# Editing a nanobody against a DUF1828 domain-containing protein

Target, a DUF1828 domain-containing protein from Caudoviricetes sp.: MMTQTNTSKLTEDWQYRLPYAASFDQVNDSCIRFHSSLPDIFDDEYTLLIKLQPTAYVITDQGYTIWNLQTKGFQFYRLDTLSKQRIKNFLNINQVVLSIANDELSKTVFTSKDVPGALNAVLSAMIKIVDVYHRNF

Starting nanobody (numbered sequentially, like the target): QVQLVESGGGLVQAGDSLRLSCAASGRTDSLIAMGWFRQAPGKERERVASIFLSGGITDYADSVKGRFTISRDNAKRTLYLQMNTLKPEDTAVYYCAARGKGYRAYWGQGTQVTVSS

Computed backbone of the complex, before any changes:
């Protein structure tokens, strides 16, 4: 009924369509870097890290979004209440966590099939925060 | 709270190598990331390389990938930038930067690197 012979082909098709605009490289045994091909505020590409844990996949920007905006004078934690709420609502709907301890945007998923959606969610959160910066500077 | 002091800049010829150092002192236990930025005359400050202190994951500007290597000696609390195959367009003041918890940023005074042809 369901064919196991299509797993390789599905993986290839998925990687062909997604990596055509993006790519992946192995950082170490437990980490893969995703390259989005979208330009950030320094005209370098947005990147994300995929941490391979025993029972989970953690997608993270490593705090890079807020770090980069800070170098342009953006005071993310001093945003007005409406902007903070707009960002908070966006993160909540997409199930993306912002850690105030290290400014990390992250999403955890538990199967590999959910990783592409998590990449999109965290990337969208990064872009949303950059959009708020552009509206205020 | 955190002081950063760069060293190792100088005048070199194109194709040469140079190693920059950044000594971090003070309350460095709160640092999350460190990096190198540079500013050439008449240009905006730009990112060169960064390192996330937890896990040691590095990132580089496209213009320096394959030529520059960022590293850190945790015991000495010192950040390094190994710059190989230097080009005249690498001429700039190089700044050590660190990011702490709570959106805090720290900057060194900078060290001049001049690459002549």
């Amino acid at each position: 009924m369901m064919t196991q012979t299509n797993t390789s082909k599905l993986t290839e098709d998925w990687q062909y369509r997604l990596p055509y605009a993006a790519s992946f490289d192995q950082v170490n045994d437990s980490c893969i870097r995703f390259h989005s091909s979208l330009p950030d505020i320094f005209d370098d590409e947005y990147t994300l890290l995929i941490k391979l844990q025993p029972t989970a996949y953690v997608i993270t920007d490593q705090g890079y979004t807020i770090w980069n905006l800070q170098t342009k004078g953006f005071q993310f934690y001093r945003l007005d209440t409406l902007s903070k709420q707009r960002i908070k609502n966006f993160l909540n709907i997409n199930q993306v966590v912002l850690s105030i301890a290290n400014d990390e945007l992250s999403k955890t998923v538990f199967t590999s099939k959910d990783v592409p959606g998590a990449l999109n969610a965290v990337l969208s959160a990064m872009i949303k925060i950059v959009d708020v910066y552009h509206r205020n500077f | 709270q955190v002081q950063l002091v760069e060293s190792g800049g100088g005048l070199v010829q194109a194709g040469d190598s140079l190693r920059l150092s950044c000594a971090a002192s003070g309350r460095t236990d709160s640092l999350i990331a460190m990096g190198w930025f540079r500013q050439a005359p008449g240009k905006e400050r730009e990112r060169v390389a960064s390192i996330f202190l937890s896990g040691g994951i590095t990132d580089y500007a496209d213009s320096v990938k394959g030529r520059f290597t960022i590293s850190r000696d945790n015991a000495k609390r010192t950040l390094y930038l190994q710059m190989n195959t230097l080009k005249p367009e690498d001429t700039a003041v190089y700044y050590c930067a660190a990011r702490g918890k709570g959106y805090r940023a720290y900057w060194g005074q900078g060290t001049q690197v001049t690459v002549s042809s």

All structures and changes in binding here are predictions, not measurements.

## Step 1: F52→R

F52 sits in the binder's CDR2 and has no assignable contacts, because the starting design has no reliable placement on the target. With arginine, the design is a poorer predicted binder. Its placement is also uncertain, so contacts cannot explain the result. The starting design remains the parent.

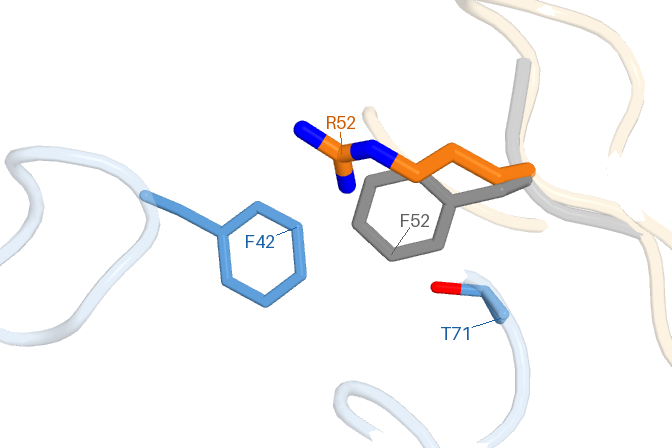
F52→R near target F42 and T71, with the old binder laid onto the new pose (old side chain gray, new orange, target residues blue). These views use one predicted model apiece and draw its polar contacts as dashes; only those that persist from model to model count as bonds in the text.

## Step 2: A105→I

A105, in CDR3, likewise has no known partners. The edit is predicted to be strongly beneficial and becomes the parent. A well-defined complex appears, with I105 against the target's helical W67 and Q70. The larger nonpolar side chain probably anchors CDR3 on a surface that alanine covers poorly.

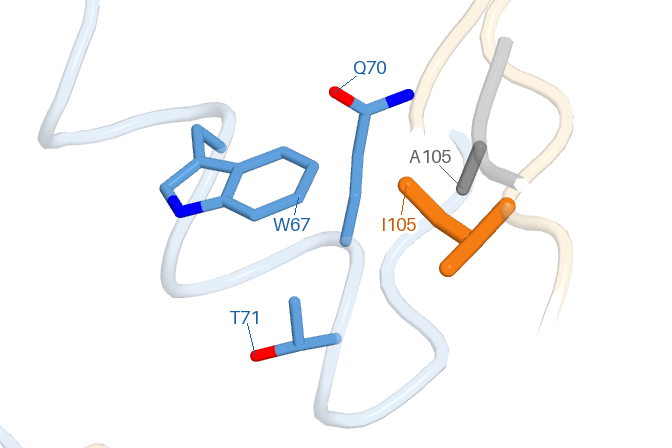
A105→I with target W67, Q70 and T71.

## Step 3: S50→T

S50 in CDR2 nestles against target Y64 and W67, hydrogen bonding to both. The threonine variant is predicted to bind much worse and is dropped. It no longer docks convincingly. The hydroxyl is retained, so the likely trouble is branching so near the backbone, beside the aromatic rings.

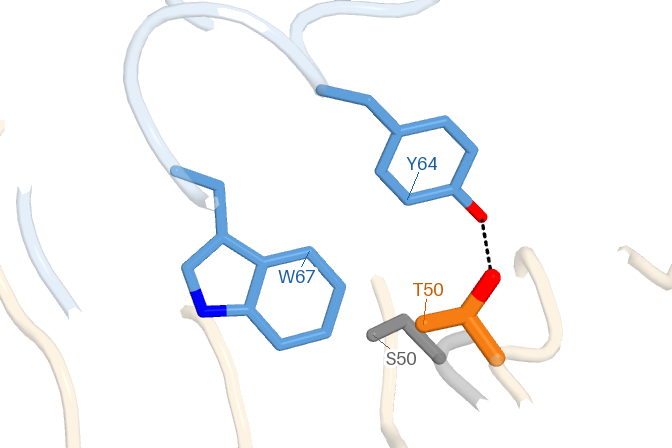
S50→T with target Y64 and W67.

## Step 4: R99→K + I105→D

In CDR3, R99 lies on target W67 and forms a salt bridge with target D103, while I105 covers W67 and Q70. The pair is predicted to be very harmful, and the parent stays. No dependable binding mode survives. Burying a carboxylate against tryptophan is the more plausible cost, though this step cannot separate the edits.

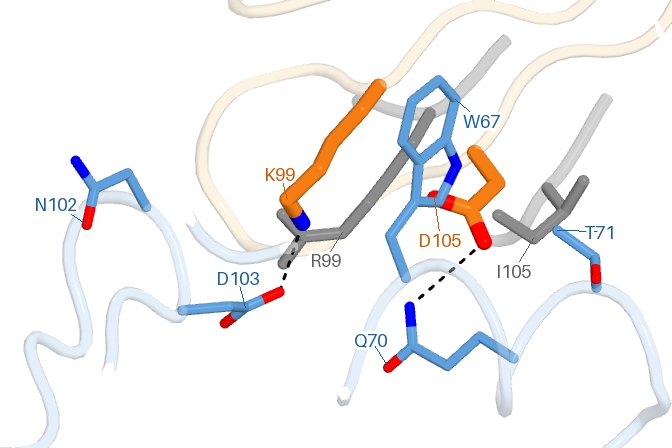
R99→K + I105→D with target W67, Q70, N102 and D103.

## Step 5: I57→G

I57 in CDR2 rests on V27 and L49 of the target's strands, and has backbone hydrogen bonds with target Q62 and Y64. Glycine is predicted to be strongly deleterious and is discarded. The placement becomes uncertain, probably because the hydrophobic patch is uncovered and the loop is looser.

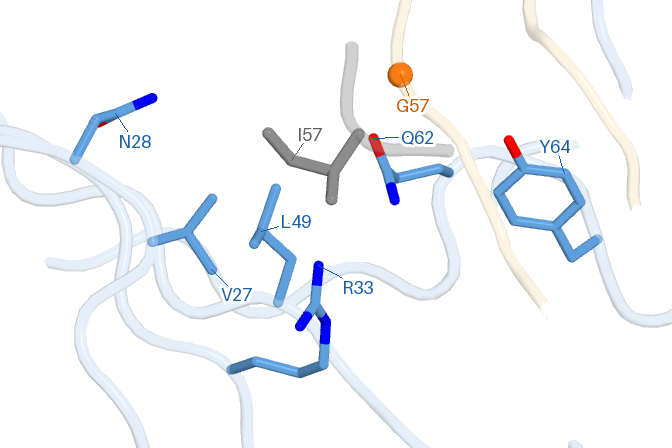
I57→G laid onto the parent's pose, with target V27, L49, Q62 and Y64.

## Step 6: I57→E

The same isoleucine, lying on target V27 and L49, now gives way to an acid. This is a much poorer predicted binder, so I57 stays. The nanobody docks differently, with E57 only grazing target T71. Having a side chain is apparently not enough: the patch seems to need a nonpolar one.

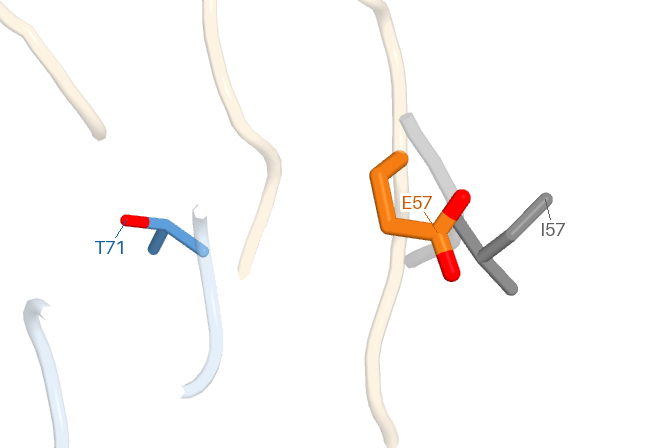
I57→E near target T71, with the old binder laid onto the new pose.

## Step 7: G56→N

G56 in CDR2 just brushes target Q62. Asparagine is predicted to be very harmful and is not kept. The complex loses its definition, which so light a contact does not explain. The loop may need a backbone shape that glycine adopts most easily.

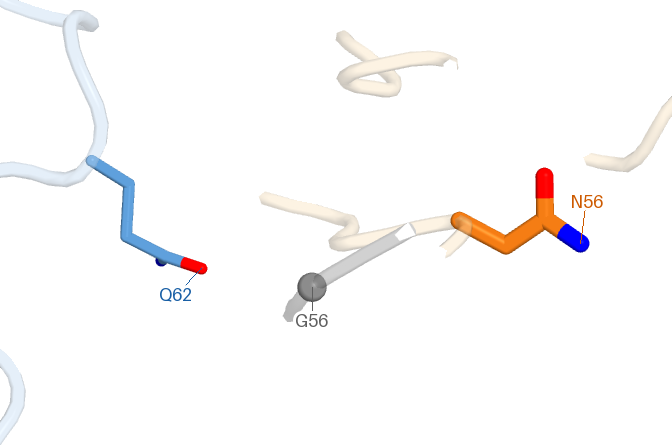
G56→N laid onto the parent's pose, with target Q62.

## Step 8: Y103→R

The binder's Y103, in CDR3, leans on target Y77 and has a backbone hydrogen bond with target Q70. With arginine the design is predicted to bind better and becomes the parent. R103 keeps those contacts, adding hydrogen bonds to target Y77 and the I100 backbone, plus a salt bridge to target D103. A long, positive side chain plausibly suits this polar spot better than tyrosine.

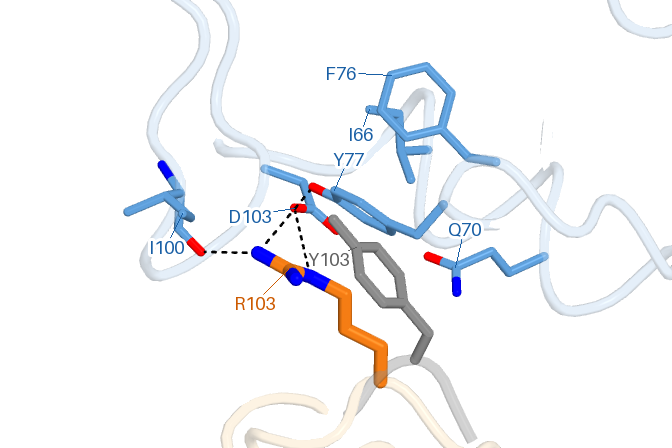
Y103→R with target Q70, Y77, I100 and D103.

## Step 9: A33→M

A33 in CDR1 touches target W67. Methionine is predicted to be deleterious, and the parent is unchanged. M33 reaches both Y64 and W67, while the binder's F52 leaves W67 and picks up target Q62. The added bulk may displace a neighbor, cancelling the value of its own contact.

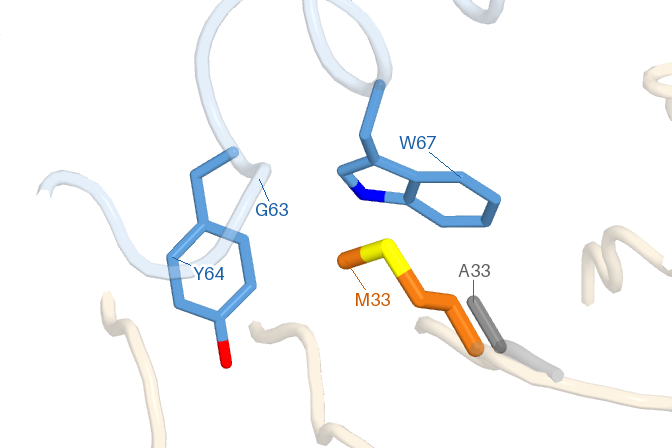
A33→M with target G63, Y64 and W67.

## Step 10: F52→H + R99→K

F52 now lies against target G63, Y64, W67 and N102, and R99 against W67, salt-bridged to target D103. Together the edits are predicted to be helpful, and both carry forward.

H52 settles on target Q62, hydrogen bonding to its backbone, and has a backbone hydrogen bond with Y64. K99 keeps arginine's contacts and adds a hydrogen bond to target Q70. Nearby, the binder's S50 and I57 rearrange their contacts, with I57 reaching target C31. Better polar pairing may explain the gain, but neither edit can be credited alone. Lysine's acceptability here points to I105→D as the problem in step 4.

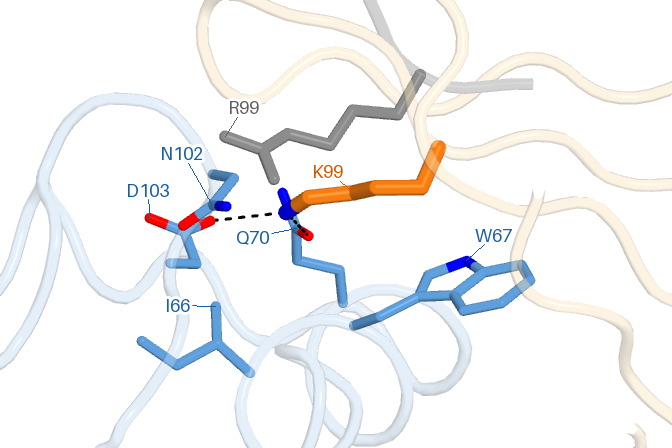
R99→K with target W67, Q70, N102 and D103.

## Step 11: I32→Y

I32 in CDR1 touches N102 in a target loop. Tyrosine is predicted to be neutral and is not adopted. It keeps that contact and hydrogen bonds to the N102 backbone, while the binder's K99 and R103 shift their packing. The new bond may merely replace one with water.

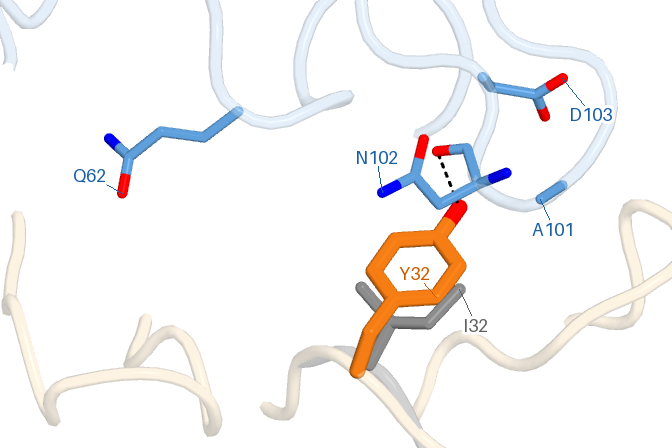
I32→Y with target A101, N102 and D103.

## Step 12: I57→N + T58→M

I57 covers target V27, C31 and L49, and its CDR2 neighbor T58 has a backbone hydrogen bond with target R33. The variant is predicted to bind far worse and is set aside. N57 abandons the hydrophobic patch to hydrogen bond with target Q62, and M58 hardly reaches R33. New polar contacts from the binder's framework R45 and R47 do not compensate. Steps 5 and 6 make losing I57 the likely cause, though M58 may contribute.

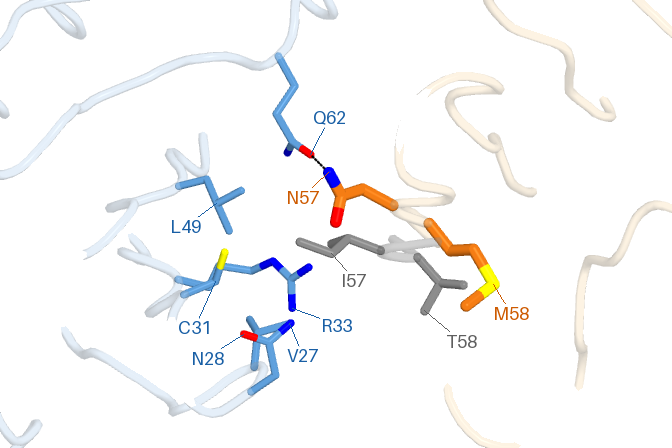
I57→N + T58→M with target V27, C31, R33, L49 and Q62.

## Step 13: H52→R

H52 touches target Q62 and hydrogen bonds with both Q62 and Y64. Arginine is predicted to be strongly deleterious, so histidine stays. R52 bonds to the backbones of target Q62 and N102 and lies on Y64, but the binder's A33 and S50 lose interactions with Y64, and I57 leaves C31. A compact ring probably fits better than a long, charged chain, consistent with step 1.

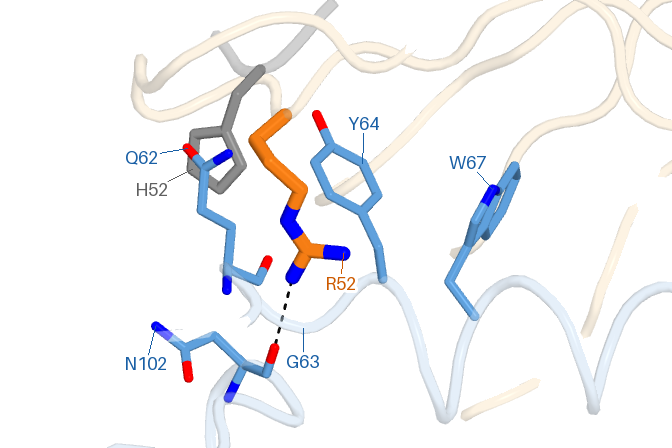
H52→R with target Q62, Y64 and N102.

## Step 14: S50→L + K99→N

S50 hydrogen bonds to target Y64 and touches W67. K99 lies on W67, hydrogen bonds to target Q70 and pairs with target D103. The combination is a poorer predicted binder and is not carried forward. L50 and N99 keep the aromatic contacts, but those hydrogen bonds and the salt bridge vanish. Either edit could be responsible. The complex persists with leucine, suggesting that bulk alone was not threonine's problem in step 3.

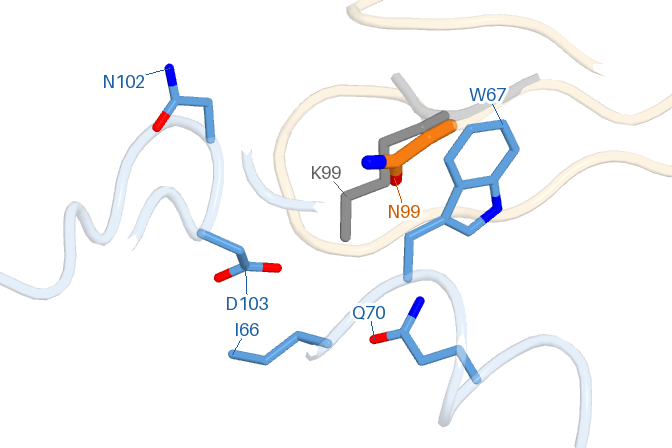
K99→N with target W67, Q70 and D103.

## Step 15: R103→G + I105→L

In this parent, the binder's R103 touches target Y77 and has a backbone hydrogen bond with Q70, while I105 spans target W67, Q70 and T71. The pair is predicted to be harmless but no improvement, so the parent stands. L105 covers the same residues, G103 keeps the backbone bond, and the binder's G102 gains a backbone hydrogen bond to target A101. The arginine side chain seems dispensable here, although the edits could offset each other.

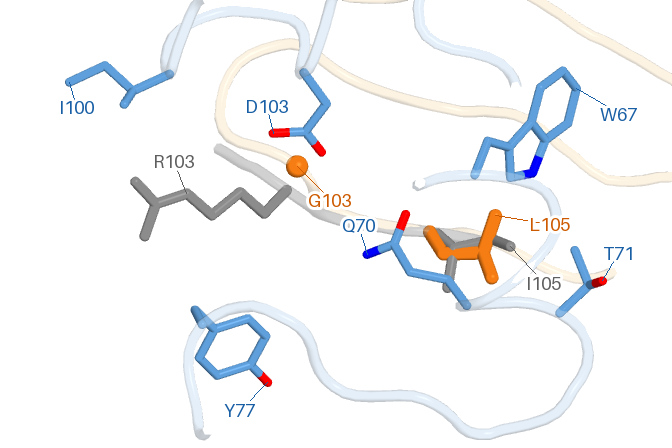
R103→G + I105→L with target W67, Q70, T71 and Y77.

## Step 16: I105→V

I105, still against target W67, Q70 and T71, is shortened by a carbon. Predicted binding is about the same, and isoleucine is retained. V105 loses T71 but holds W67 and Q70, suggesting that these are the contacts that matter for a nonpolar residue here.

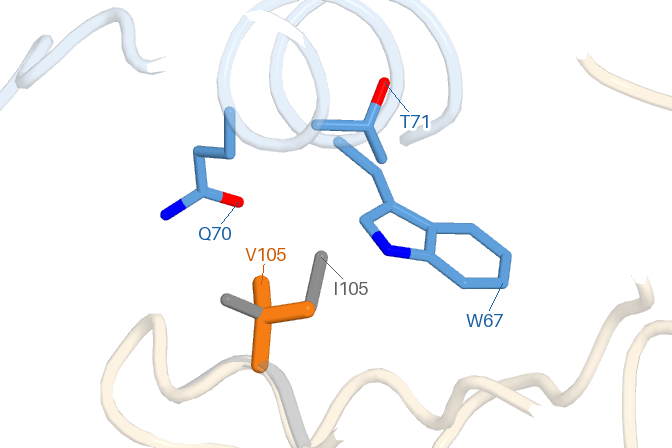
I105→V with target W67, Q70 and T71.

## Step 17: S50→D

S50 sits against target Y64 and W67, hydrogen bonded to the tyrosine. Aspartate is predicted to be neutral, leaving the parent in place. D50 keeps its bond and contact with Y64. It and the binder's A33 lose W67, which the binder's A97 picks up. A small polar group able to pair with Y64 may be sufficient.

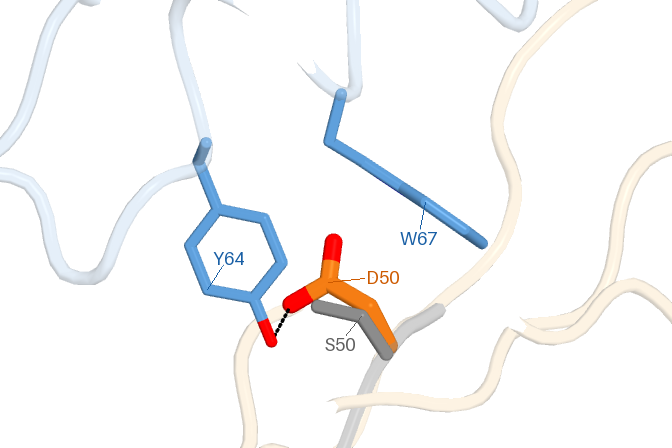
S50→D with target Y64 and W67.

## Step 18: G55→D

G55 in CDR2 has no consistent contact with the target. The aspartate variant is a better predicted binder and is kept. D55 forms a salt bridge with K51 on a target strand and hydrogen bonds to Q62, while the binder's H52 gives up its bond to the Q62 backbone. The likely gain comes from an unused position now complementing a nearby positive charge.

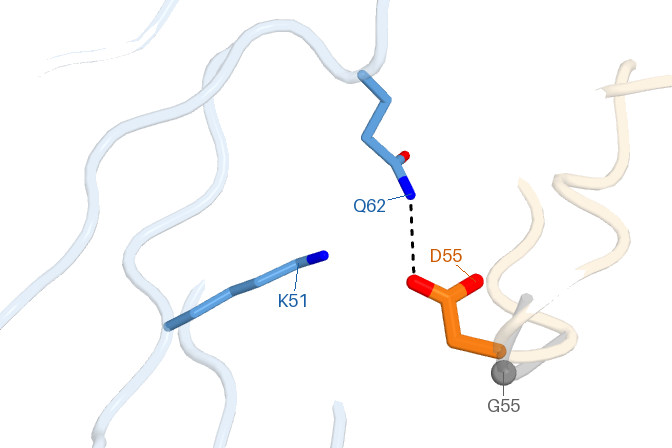
G55→D with target K51 and Q62.

## The resulting design

The best design carries F52→H + G55→D + R99→K + Y103→R + A105→I. It has a confidently modelled interface and is predicted to bind far better than the start.

Final sequence: QVQLVESGGGLVQAGDSLRLSCAASGRTDSLIAMGWFRQAPGKERERVASIHLSDGITDYADSVKGRFTISRDNAKRTLYLQMNTLKPEDTAVYYCAAKGKGRRIYWGQGTQVTVSS

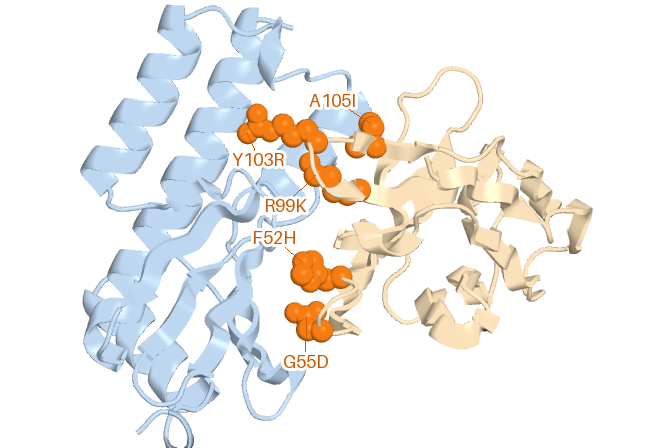
The final complex, with the target pale blue, the binder pale orange and side chains that differ from the start as orange spheres.

## What this target wants

The predictions favor a binder that covers the target's helical Y64, W67, Q70 and T71. Binder position 105 wants a nonpolar side chain larger than alanine: isoleucine, valine or probably leucine. Beside Y64, they favor alanine at 33, serine or aspartate at 50, and histidine, tested together with K99, at 52. A separate hydrophobic anchor, I57, sits on target V27, C31 and L49, and every replacement tried there is predicted to be very harmful.

Around these anchors, the predictions favor complementary charge: aspartate at 55 for target K51, and lysine or arginine at 99 for target D103. Arginine at binder position 103 improves on tyrosine but appears replaceable. The framework also takes part, though it was never edited: F37 and W107 lie against target T71, and E44 and R47 pair with target K72 and D44, respectively.

The predictions argue against methionine at 33, threonine at 50, arginine at 52, asparagine in place of G56, glycine or polar residues at 57, and probably an acid at 105. An added contact seems to be of little value if it unsettles its neighbors.